Reading a nanobody's grip on a C2 domain-containing protein, one replacement at a time

Start with a single glutamate. It sits on a helix of the target, a C2 domain-containing protein, and offers a negative charge in the middle of the surface where the binder, a nanobody, lands. Around it lie greasy leucines and an isoleucine, a lysine, and a pair of aspartates.

Target sequence: MGIISFVFVVQSTVLPDTSKKSRQKTRAVAKTTNPIFNHTMVYDGFKPEDLKEACVELSVWDHNKFANHFLGGLRIGLGTGKSYGIAVDWMDSTLDEATLWERMINSPNTWVEDTLPLRMLMVAKMTK
Starting nanobody sequence: EVQLVESGGGLVQAGGSLRLSCVASGITFGLDSMAWYRQPPGNERDWVATIHRSETKYADSVKGRFTVSRDNAKNTLYLQMNSLEPEDTATYYCWDRREFIWGQGTLVTVSS

Modelled complex:
């Protein structure tokens, strides 16, 4: 007798990710519909000017034995539609996502916390 | 170049109301990406509210008491503060989220 269950993984990427080196993943969490990852992803080396140009993309996946299914994601950035002078479709943060990024920028040395609804994400492109 | 000037601060009794203004110059896209922050005496700046496009979000501590509005014809962002409490005492700043420009601030003191 088998029980079908989710195998949750969260992936993080910093956009723009031209080198494809910013991706980080959590461990897989199974046998629950309310996963807790207790995972810290660290990105350092940002200059102050990068903070208005970057966006952290989080994606939640079901990595079960048969397939990898995208369950939803977030784009945490200012939502300006631009990055480093170029129009980009992935700088599309909602108010809630953009507010979290804003609070982080303006609260140095302090953790900021929020609850954000997962959504469908347009595939990130490096073009207009 | 964007410049922001806040005004409307002052001394008010607990339970009272004030309306702050933030007059912007050099704005090319209207006031659709702005925020209010406050800095209590001796503390760091705290987020109060953000306008992003047509939506507004508030900090839990001010929700239901503070309202952000704008008059694009006058390039002015407003913060209506009702039911003021002593913990609302702070210097209030507006912030342009596109240009990362702060105003000089306006002091609000709420006495008990």

Residues are numbered sequentially along each chain shown, so binder numbers may differ from the usual antibody schemes. The structures here, and every effect on binding, are computed by a structure prediction model that judges the interface; nothing is measured.

The glutamate is target E102. In the starting model, binder Y37 and T50 both hydrogen-bond to it, R97 forms a salt bridge with it, and W95 lies against it. At one side, binder K57 forms salt bridges with target D96 and D114. At the other, binder F100 sits among target K52, L78 and I105. Each step below tries its replacements on the best design so far.

Step 1. Is the T50->R + H52->Y variant predicted to strengthen or weaken binding to the target?
Prediction: it weakens binding, by a large margin. Both residues are in CDR2. T50 touches target L95 and E102 and hydrogen-bonds to E102, while H52 only grazes L78, G79 and L95. With the pair replaced, the model finds no placement it trusts, so new contacts can't be read. Arginine could in principle attract E102, but it is far larger than threonine, and crowding is a likely reason. The starting design stays the best so far.

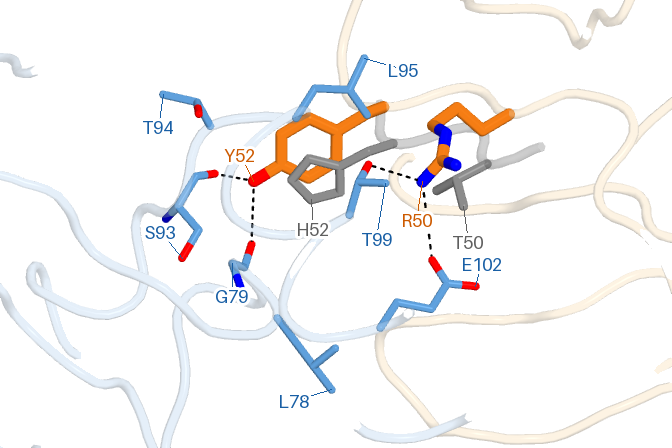
Close-up of T50->R and H52->Y near target L95 and E102, with the old side chains gray, the new ones orange and the target's residues blue. The close-ups each come from a single predicted structure, whose polar contacts are dashed; a bond that most other predictions lack is treated as absent in the text.

Step 2. Would the K57->R variant bind the target less well than the best design so far?
Prediction: yes, far less well. K57, in CDR2, lies along target L95, D96 and T99 and forms salt bridges with D96 and D114. Arginine keeps the positive charge, yet the modelled complex loses its reliable placement. The inference is that charge alone isn't enough here, and that arginine's bulkier end suits this spot poorly. K57 stays.

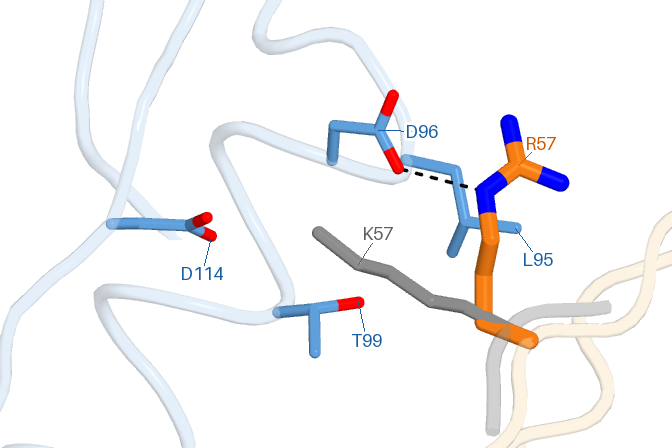
Close-up of K57->R beside target L95, D96, T99 and D114.

Step 3. Where does the E55->A + R98->N variant land relative to the best design so far?
Prediction: on par. E55, in CDR2, rests on target L95, and alanine still does. R98, in CDR3, has only a light touch on target T80; asparagine keeps that and adds an equally light one on K52. Contacts this similar fit an unchanged prediction. Neither replacement is carried forward.

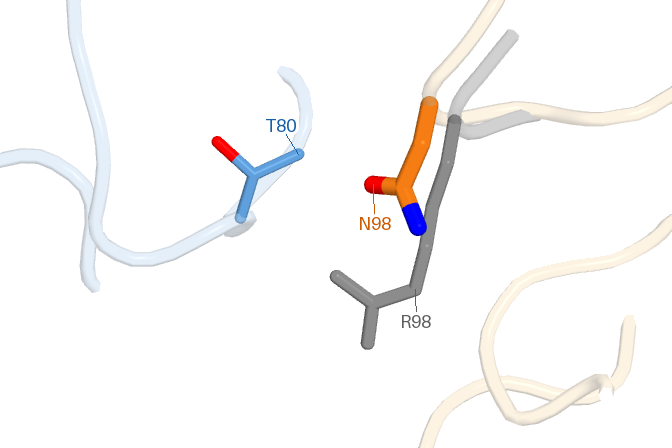
Close-up of R98->N near target T80.

Step 4. I hope you don't mind my asking, but does R53->F + F100->Y reduce how well the binder holds onto the target?
Prediction: yes, the hold is greatly reduced. R53, in CDR2, brushes target G79 and S93; F100, in CDR3, sits against K52, L78 and I105. The modelled pose becomes unreliable once both change. Phenylalanine removes a positive charge at 53, and tyrosine brings a polar hydroxyl to a largely greasy patch, but the step can't say which matters more. The best design so far is unchanged.

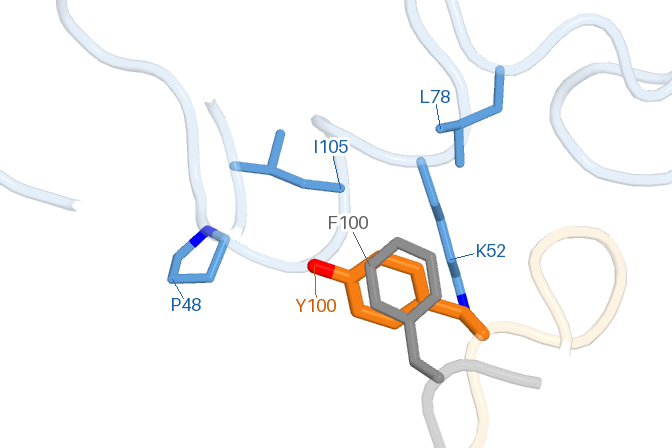
Close-up of F100->Y near target P48, K52, L78 and I105.

Step 5. Is R98->V + F100->Y something I'd regret ordering, binding-wise?
Prediction: probably; binding gets worse, though not as drastically as in the step before. Valine replaces an arginine that only grazes target T80, and F100 again gives up its plain aromatic ring for tyrosine. No dependable pose comes back. The added hydroxyl near L78 and I105 may be unwelcome, but R98->V could contribute too. Both replacements are dropped.

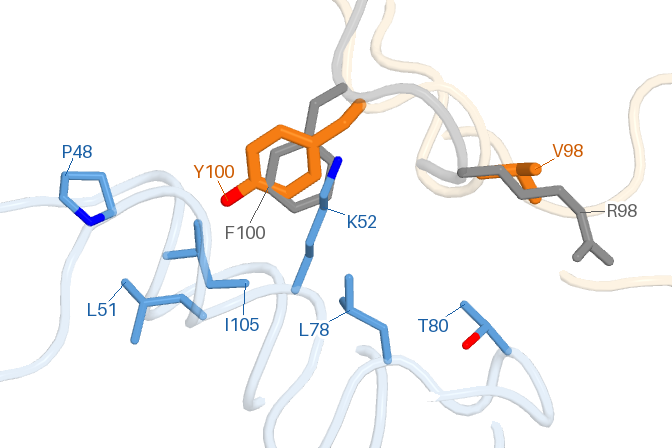
Close-up of R98->V and F100->Y near target K52, L78, T80 and I105.

Step 6. Would one anticipate the A35->R + H52->L variant to bind the target less well than the best design so far?
Prediction: yes, much weaker binding is anticipated. A35, in CDR1, is a small residue just touching target E102, and H52 lightly touches L78, G79 and L95. The model can't place this variant with confidence. A long arginine where a small alanine sat probably crowds the interface, despite its attractive charge; the part played by leucine at 52 stays unknown. Neither is kept.

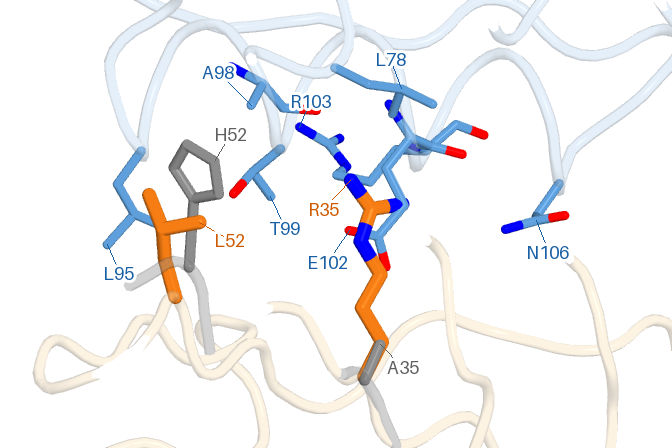
Close-up of A35->R and H52->L, laid onto the earlier design's pose, near target L78, L95, A98 and E102.

Step 7. Is the D32->M + H52->M variant predicted to strengthen or weaken binding to the target?
Prediction: it strengthens binding. D32, in CDR1, has no steady contact with the target, and methionine there has none either. At 52 the change is visible: the light touches of histidine give way to methionine resting firmly on target L95 and A98. Binder R97 also gains contact with L78. A flexible, greasy side chain plausibly suits this greasy patch, though the two replacements aren't separated. Both are carried forward in the new best design so far.

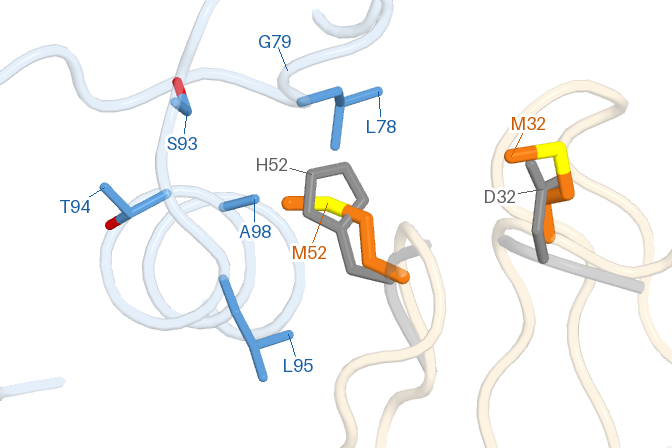
Close-up of D32->M and H52->M near target L78, G79, L95 and A98.

Step 8. Would the K57->L + W95->L variant bind the target less well than the best design so far?
Prediction: yes, far less well. K57 lies on target L95, D96 and T99 with a salt bridge to D96; W95, in CDR3, covers E102 and N106. Leucine can't supply the charge at 57 or the broad aromatic surface at 95, which likely explains why no trustworthy pose remains. The two losses can't be weighed separately here, and neither replacement stays.

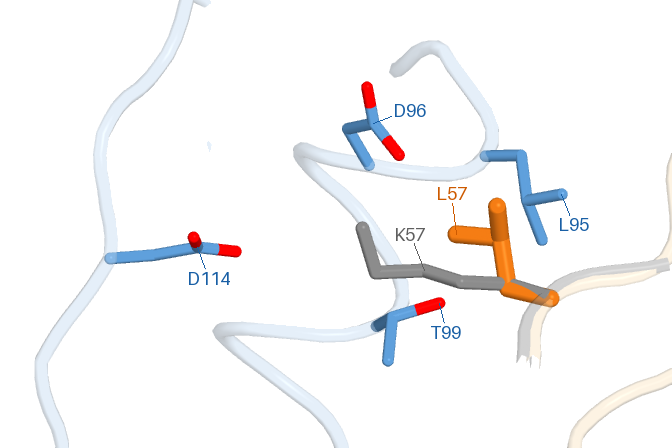
Close-up of K57->L, laid onto the earlier design's pose, near target L95, D96, T99 and D114.

Step 9. Where does the T56->S variant land relative to the best design so far?
Prediction: below it. T56, in CDR2, only skims target L95, and serine does the same. The visible difference is next door in space: binder T50 no longer rests against target E102. That loss fits the weaker prediction, but the contacts don't show why so small a trim causes it. T56 remains.

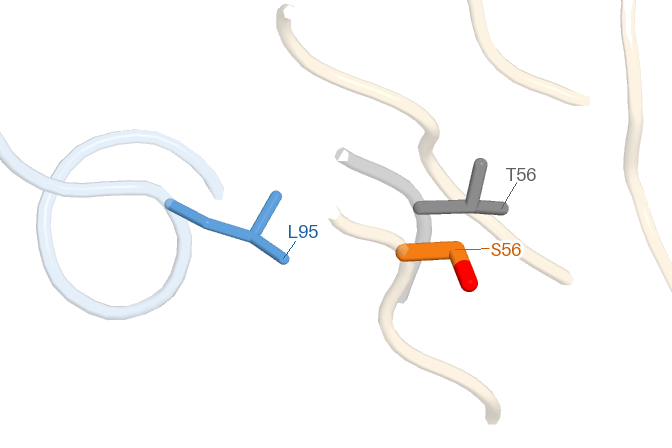
Close-up of T56->S near target L95.

Step 10. I hope you don't mind my asking, but does M52->H + F100->M reduce how well the binder holds onto the target?
Prediction: yes, the hold is greatly reduced. This step puts the starting histidine back at 52 and swaps the CDR3 phenylalanine for methionine. M52 rests on target L95 and A98, F100 on K52, L78 and I105, and with both gone the model has no pose to stand behind. Giving up greasy contact at 52 may be part of it, but the pairing hides each share. M52 and F100 stay.

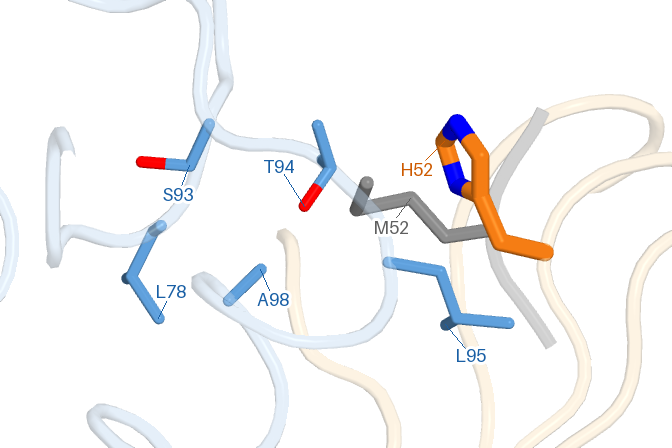
Close-up of M52->H near target L78, L95 and A98.

Step 11. Is R97->S something I'd regret ordering, binding-wise?
Prediction: no, it improves binding. In the best design so far, the side chain of R97, in CDR3, hydrogen-bonds to the backbone of target L78 and lies against that residue. Serine keeps only a faint touch. In exchange, binder M32 now reaches target T80, and F100 adds L51 to its contacts. The inference is that a smaller residue at 97 lets its neighbours settle closer. As a lone replacement it earns the credit, and S97 is carried forward.

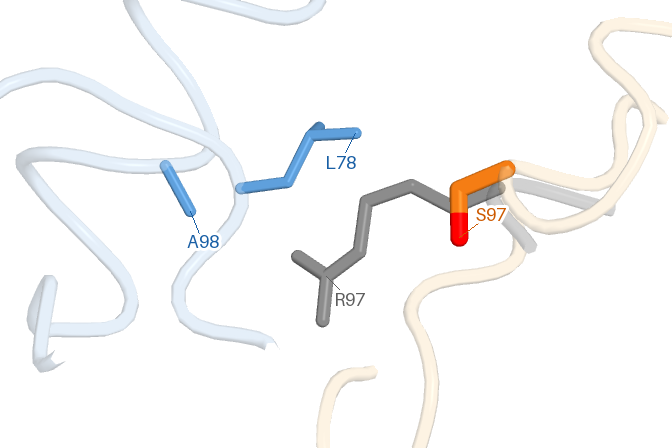
Close-up of R97->S near target L78 and A98.

Step 12. Would one anticipate the W95->D variant to bind the target less well than the best design so far?
Prediction: yes, much weaker binding is anticipated. W95 lies over target E102 and N106. Aspartate is small and negative, so it gives up that aromatic surface and sets a like charge near E102, a plausible reason for the failure to reach a credible pose. W95 stays.

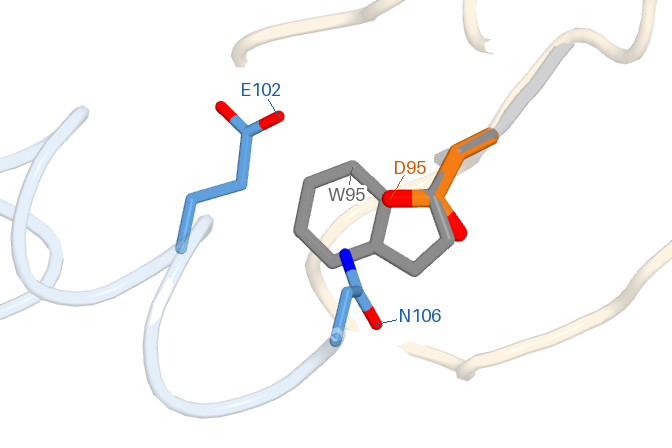
Close-up of W95->D, laid onto the earlier design's pose, near target E102 and N106.

Step 13. Is the E55->G + F100->L variant predicted to strengthen or weaken binding to the target?
Prediction: it weakens binding. Glycine at 55 leaves only a trace of the contact with target L95. Leucine at 100 keeps K52 and I105 but lets go of L51 and L78, and binder M52 loses T94. Less greasy contact overall fits the result, without showing which replacement costs more. Both are set aside.

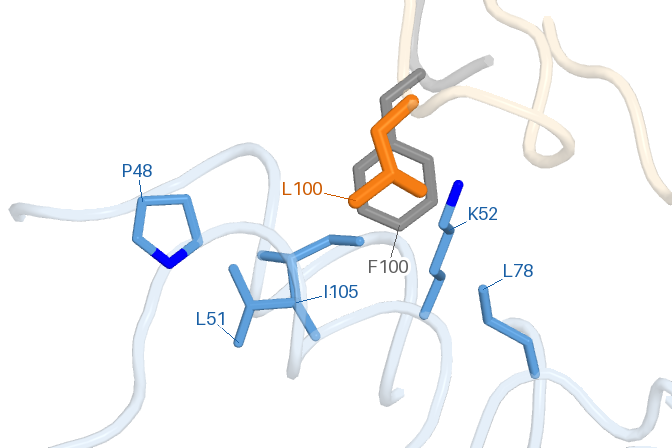
Close-up of F100->L near target L51, K52, L78 and I105.

Step 14. Would the T56->K + F100->M variant bind the target less well than the best design so far?
Prediction: no, about as well. Lysine at 56 still just skims target L95. Methionine at 100 holds K52 and I105 but not L51 or L78, while binder M52 picks up G79. That gain may offset the loss, though the contacts can't prove it. The best design so far keeps T56 and F100.

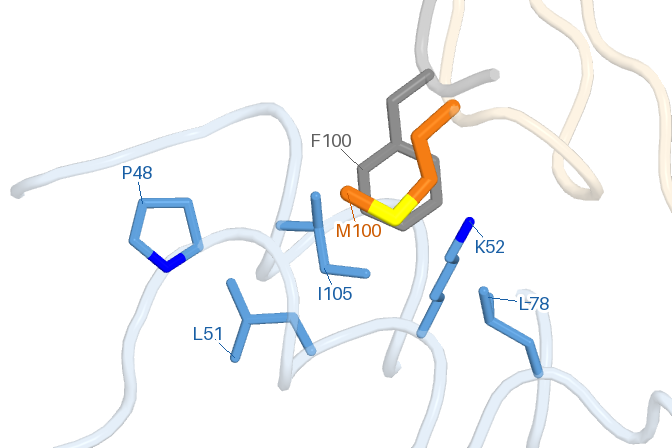
Close-up of F100->M near target L51, K52, L78 and I105.

Step 15. Where does the T50->Y + R98->L variant land relative to the best design so far?
Prediction: far below it. T50 again touches L95 and E102 and hydrogen-bonds to E102, while R98 only brushes target K52. The model can't settle on a pose for the variant. Tyrosine is much bulkier than threonine, so crowding at 50 is a reasonable guess, but R98->L changes alongside it. Neither is kept.

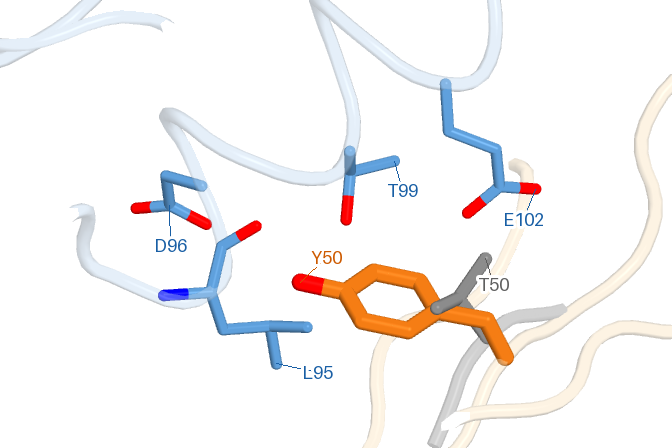
Close-up of T50->Y, laid onto the earlier design's pose, near target L95, D96, T99 and E102.

Step 16. I hope you don't mind my asking, but does T50->V + R98->E reduce how well the binder holds onto the target?
Prediction: yes, the hold is greatly reduced. Valine is close to threonine in size but has no hydroxyl, so its side chain can't hydrogen-bond to target E102. That likely hurts. The switch from positive to negative at 98, near K52, is untested on its own, and with no reliable pose the contacts can't settle the matter. T50 and R98 remain.

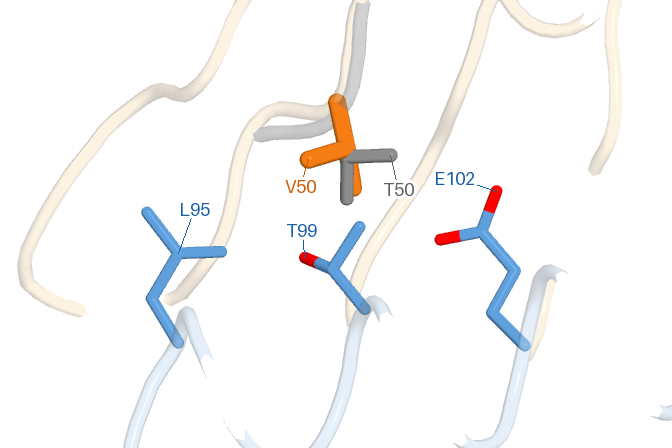
Close-up of T50->V, laid onto the earlier design's pose, near target L95, T99 and E102.

Step 17. Is E55->Q + T56->A something I'd regret ordering, binding-wise?
Prediction: no, it improves binding. Glutamine at 55 touches target L95 more lightly than glutamate did, and alanine at 56 merely skims it, as threonine did. Nearby, binder M52 gains G79 and loses T94. These small shifts don't really explain the improvement, and the pair can't be split. Both replacements are carried forward.

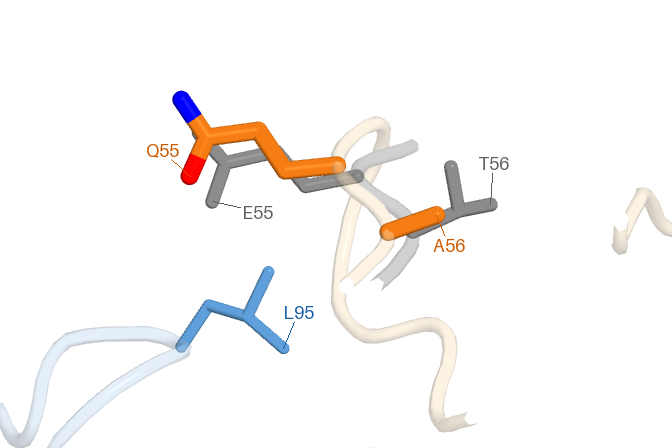
Close-up of E55->Q and T56->A near target L95.

Step 18. Would one anticipate the S33->W + F100->Y variant to bind the target less well than the best design so far?
Prediction: yes, much weaker binding is anticipated. S33, in CDR1, is small and just touches target A98; F100 lies among L51, K52, L78 and I105. No convincing pose survives. Tryptophan is a very large guest in a serine's place, so crowding is likely, with tyrosine at 100 a possible second cause. Both are dropped.

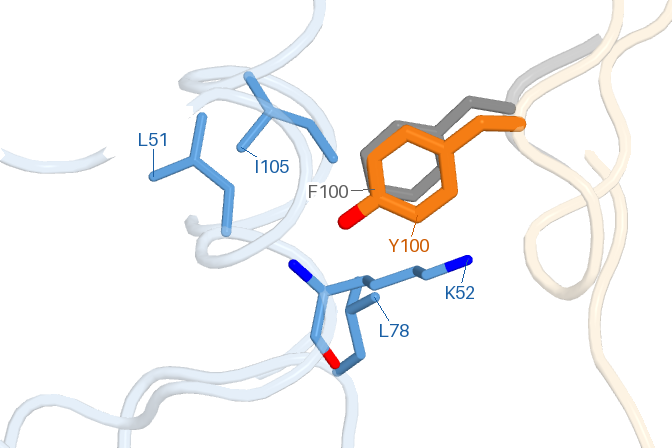
Close-up of F100->Y near target L51, K52, L78 and I105.

Step 19. Is the S97->R variant predicted to strengthen or weaken binding to the target?
Prediction: it weakens binding, by a large margin. Arginine regains its hydrogen bond to the backbone of target L78 and its contact with that residue. But M32 loses T80, M52 trades G79 for T94, and R53 loses its hydrogen bond to the backbone of S93. The inference is that the bulky side chain costs its neighbours more than it earns. S97 stays.

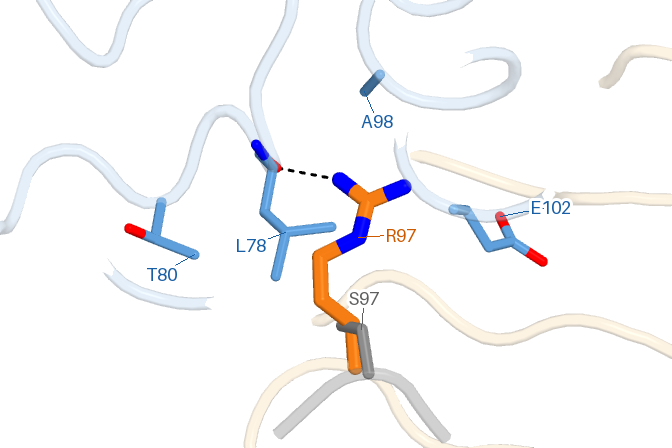
Close-up of S97->R near target L78, T80, A98 and E102.

The best design overall is therefore the one from step 17, carrying D32->M + H52->M + R97->S + E55->Q + T56->A. It is predicted to bind far better than the starting design, with a confidently modelled interface; whether it binds in reality is unknown.

Final nanobody sequence: EVQLVESGGGLVQAGGSLRLSCVASGITFGLMSMAWYRQPPGNERDWVATIMRSQAKYADSVKGRFTVSRDNAKNTLYLQMNSLEPEDTATYYCWDSREFIWGQGTLVTVSS

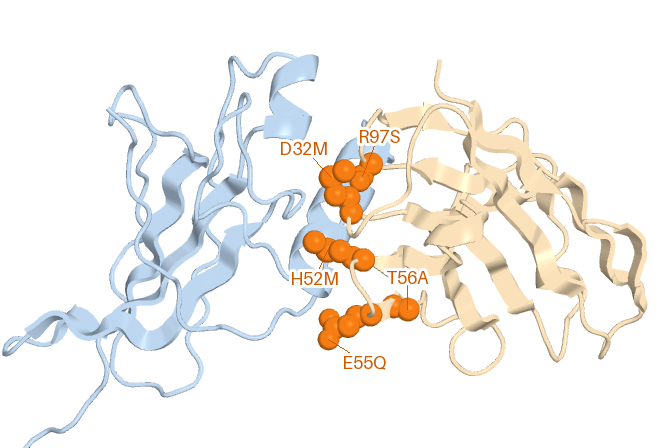
The whole final complex, with the target pale blue, the binder pale orange and the side chains that differ from the start shown as orange spheres.

What does this target want from a binder? Around target E102 and N106, the predictions favor a broad aromatic at 95, where aspartate alone fails badly, and a small hydroxyl-bearing residue at 50, where arginine, tyrosine and valine all fail, though always in company. Y37 hydrogen-bonds to both target residues and is never varied. Beside D96 and D114, they favor lysine at 57, since even arginine does badly. Against L95, A98 and G79, methionine at 52 looks good, though it arrives together with M32. In the pocket of L51, K52, L78 and I105, keep phenylalanine at 100: tyrosine appears only in losing pairs, leucine in one, and methionine in one loss and one tie. At 97, keep it small, because serine and arginine are compared directly, in both directions. Positions 55 and 56 touch the target lightly, and Q55 with A56 is favored only as a pair. R98 tolerates asparagine alongside E55->A, and in the final model it hydrogen-bonds to K52 through its own backbone, so its side chain may matter less. Above all, avoid bulk where small residues face the target, and avoid negative charge next to E102.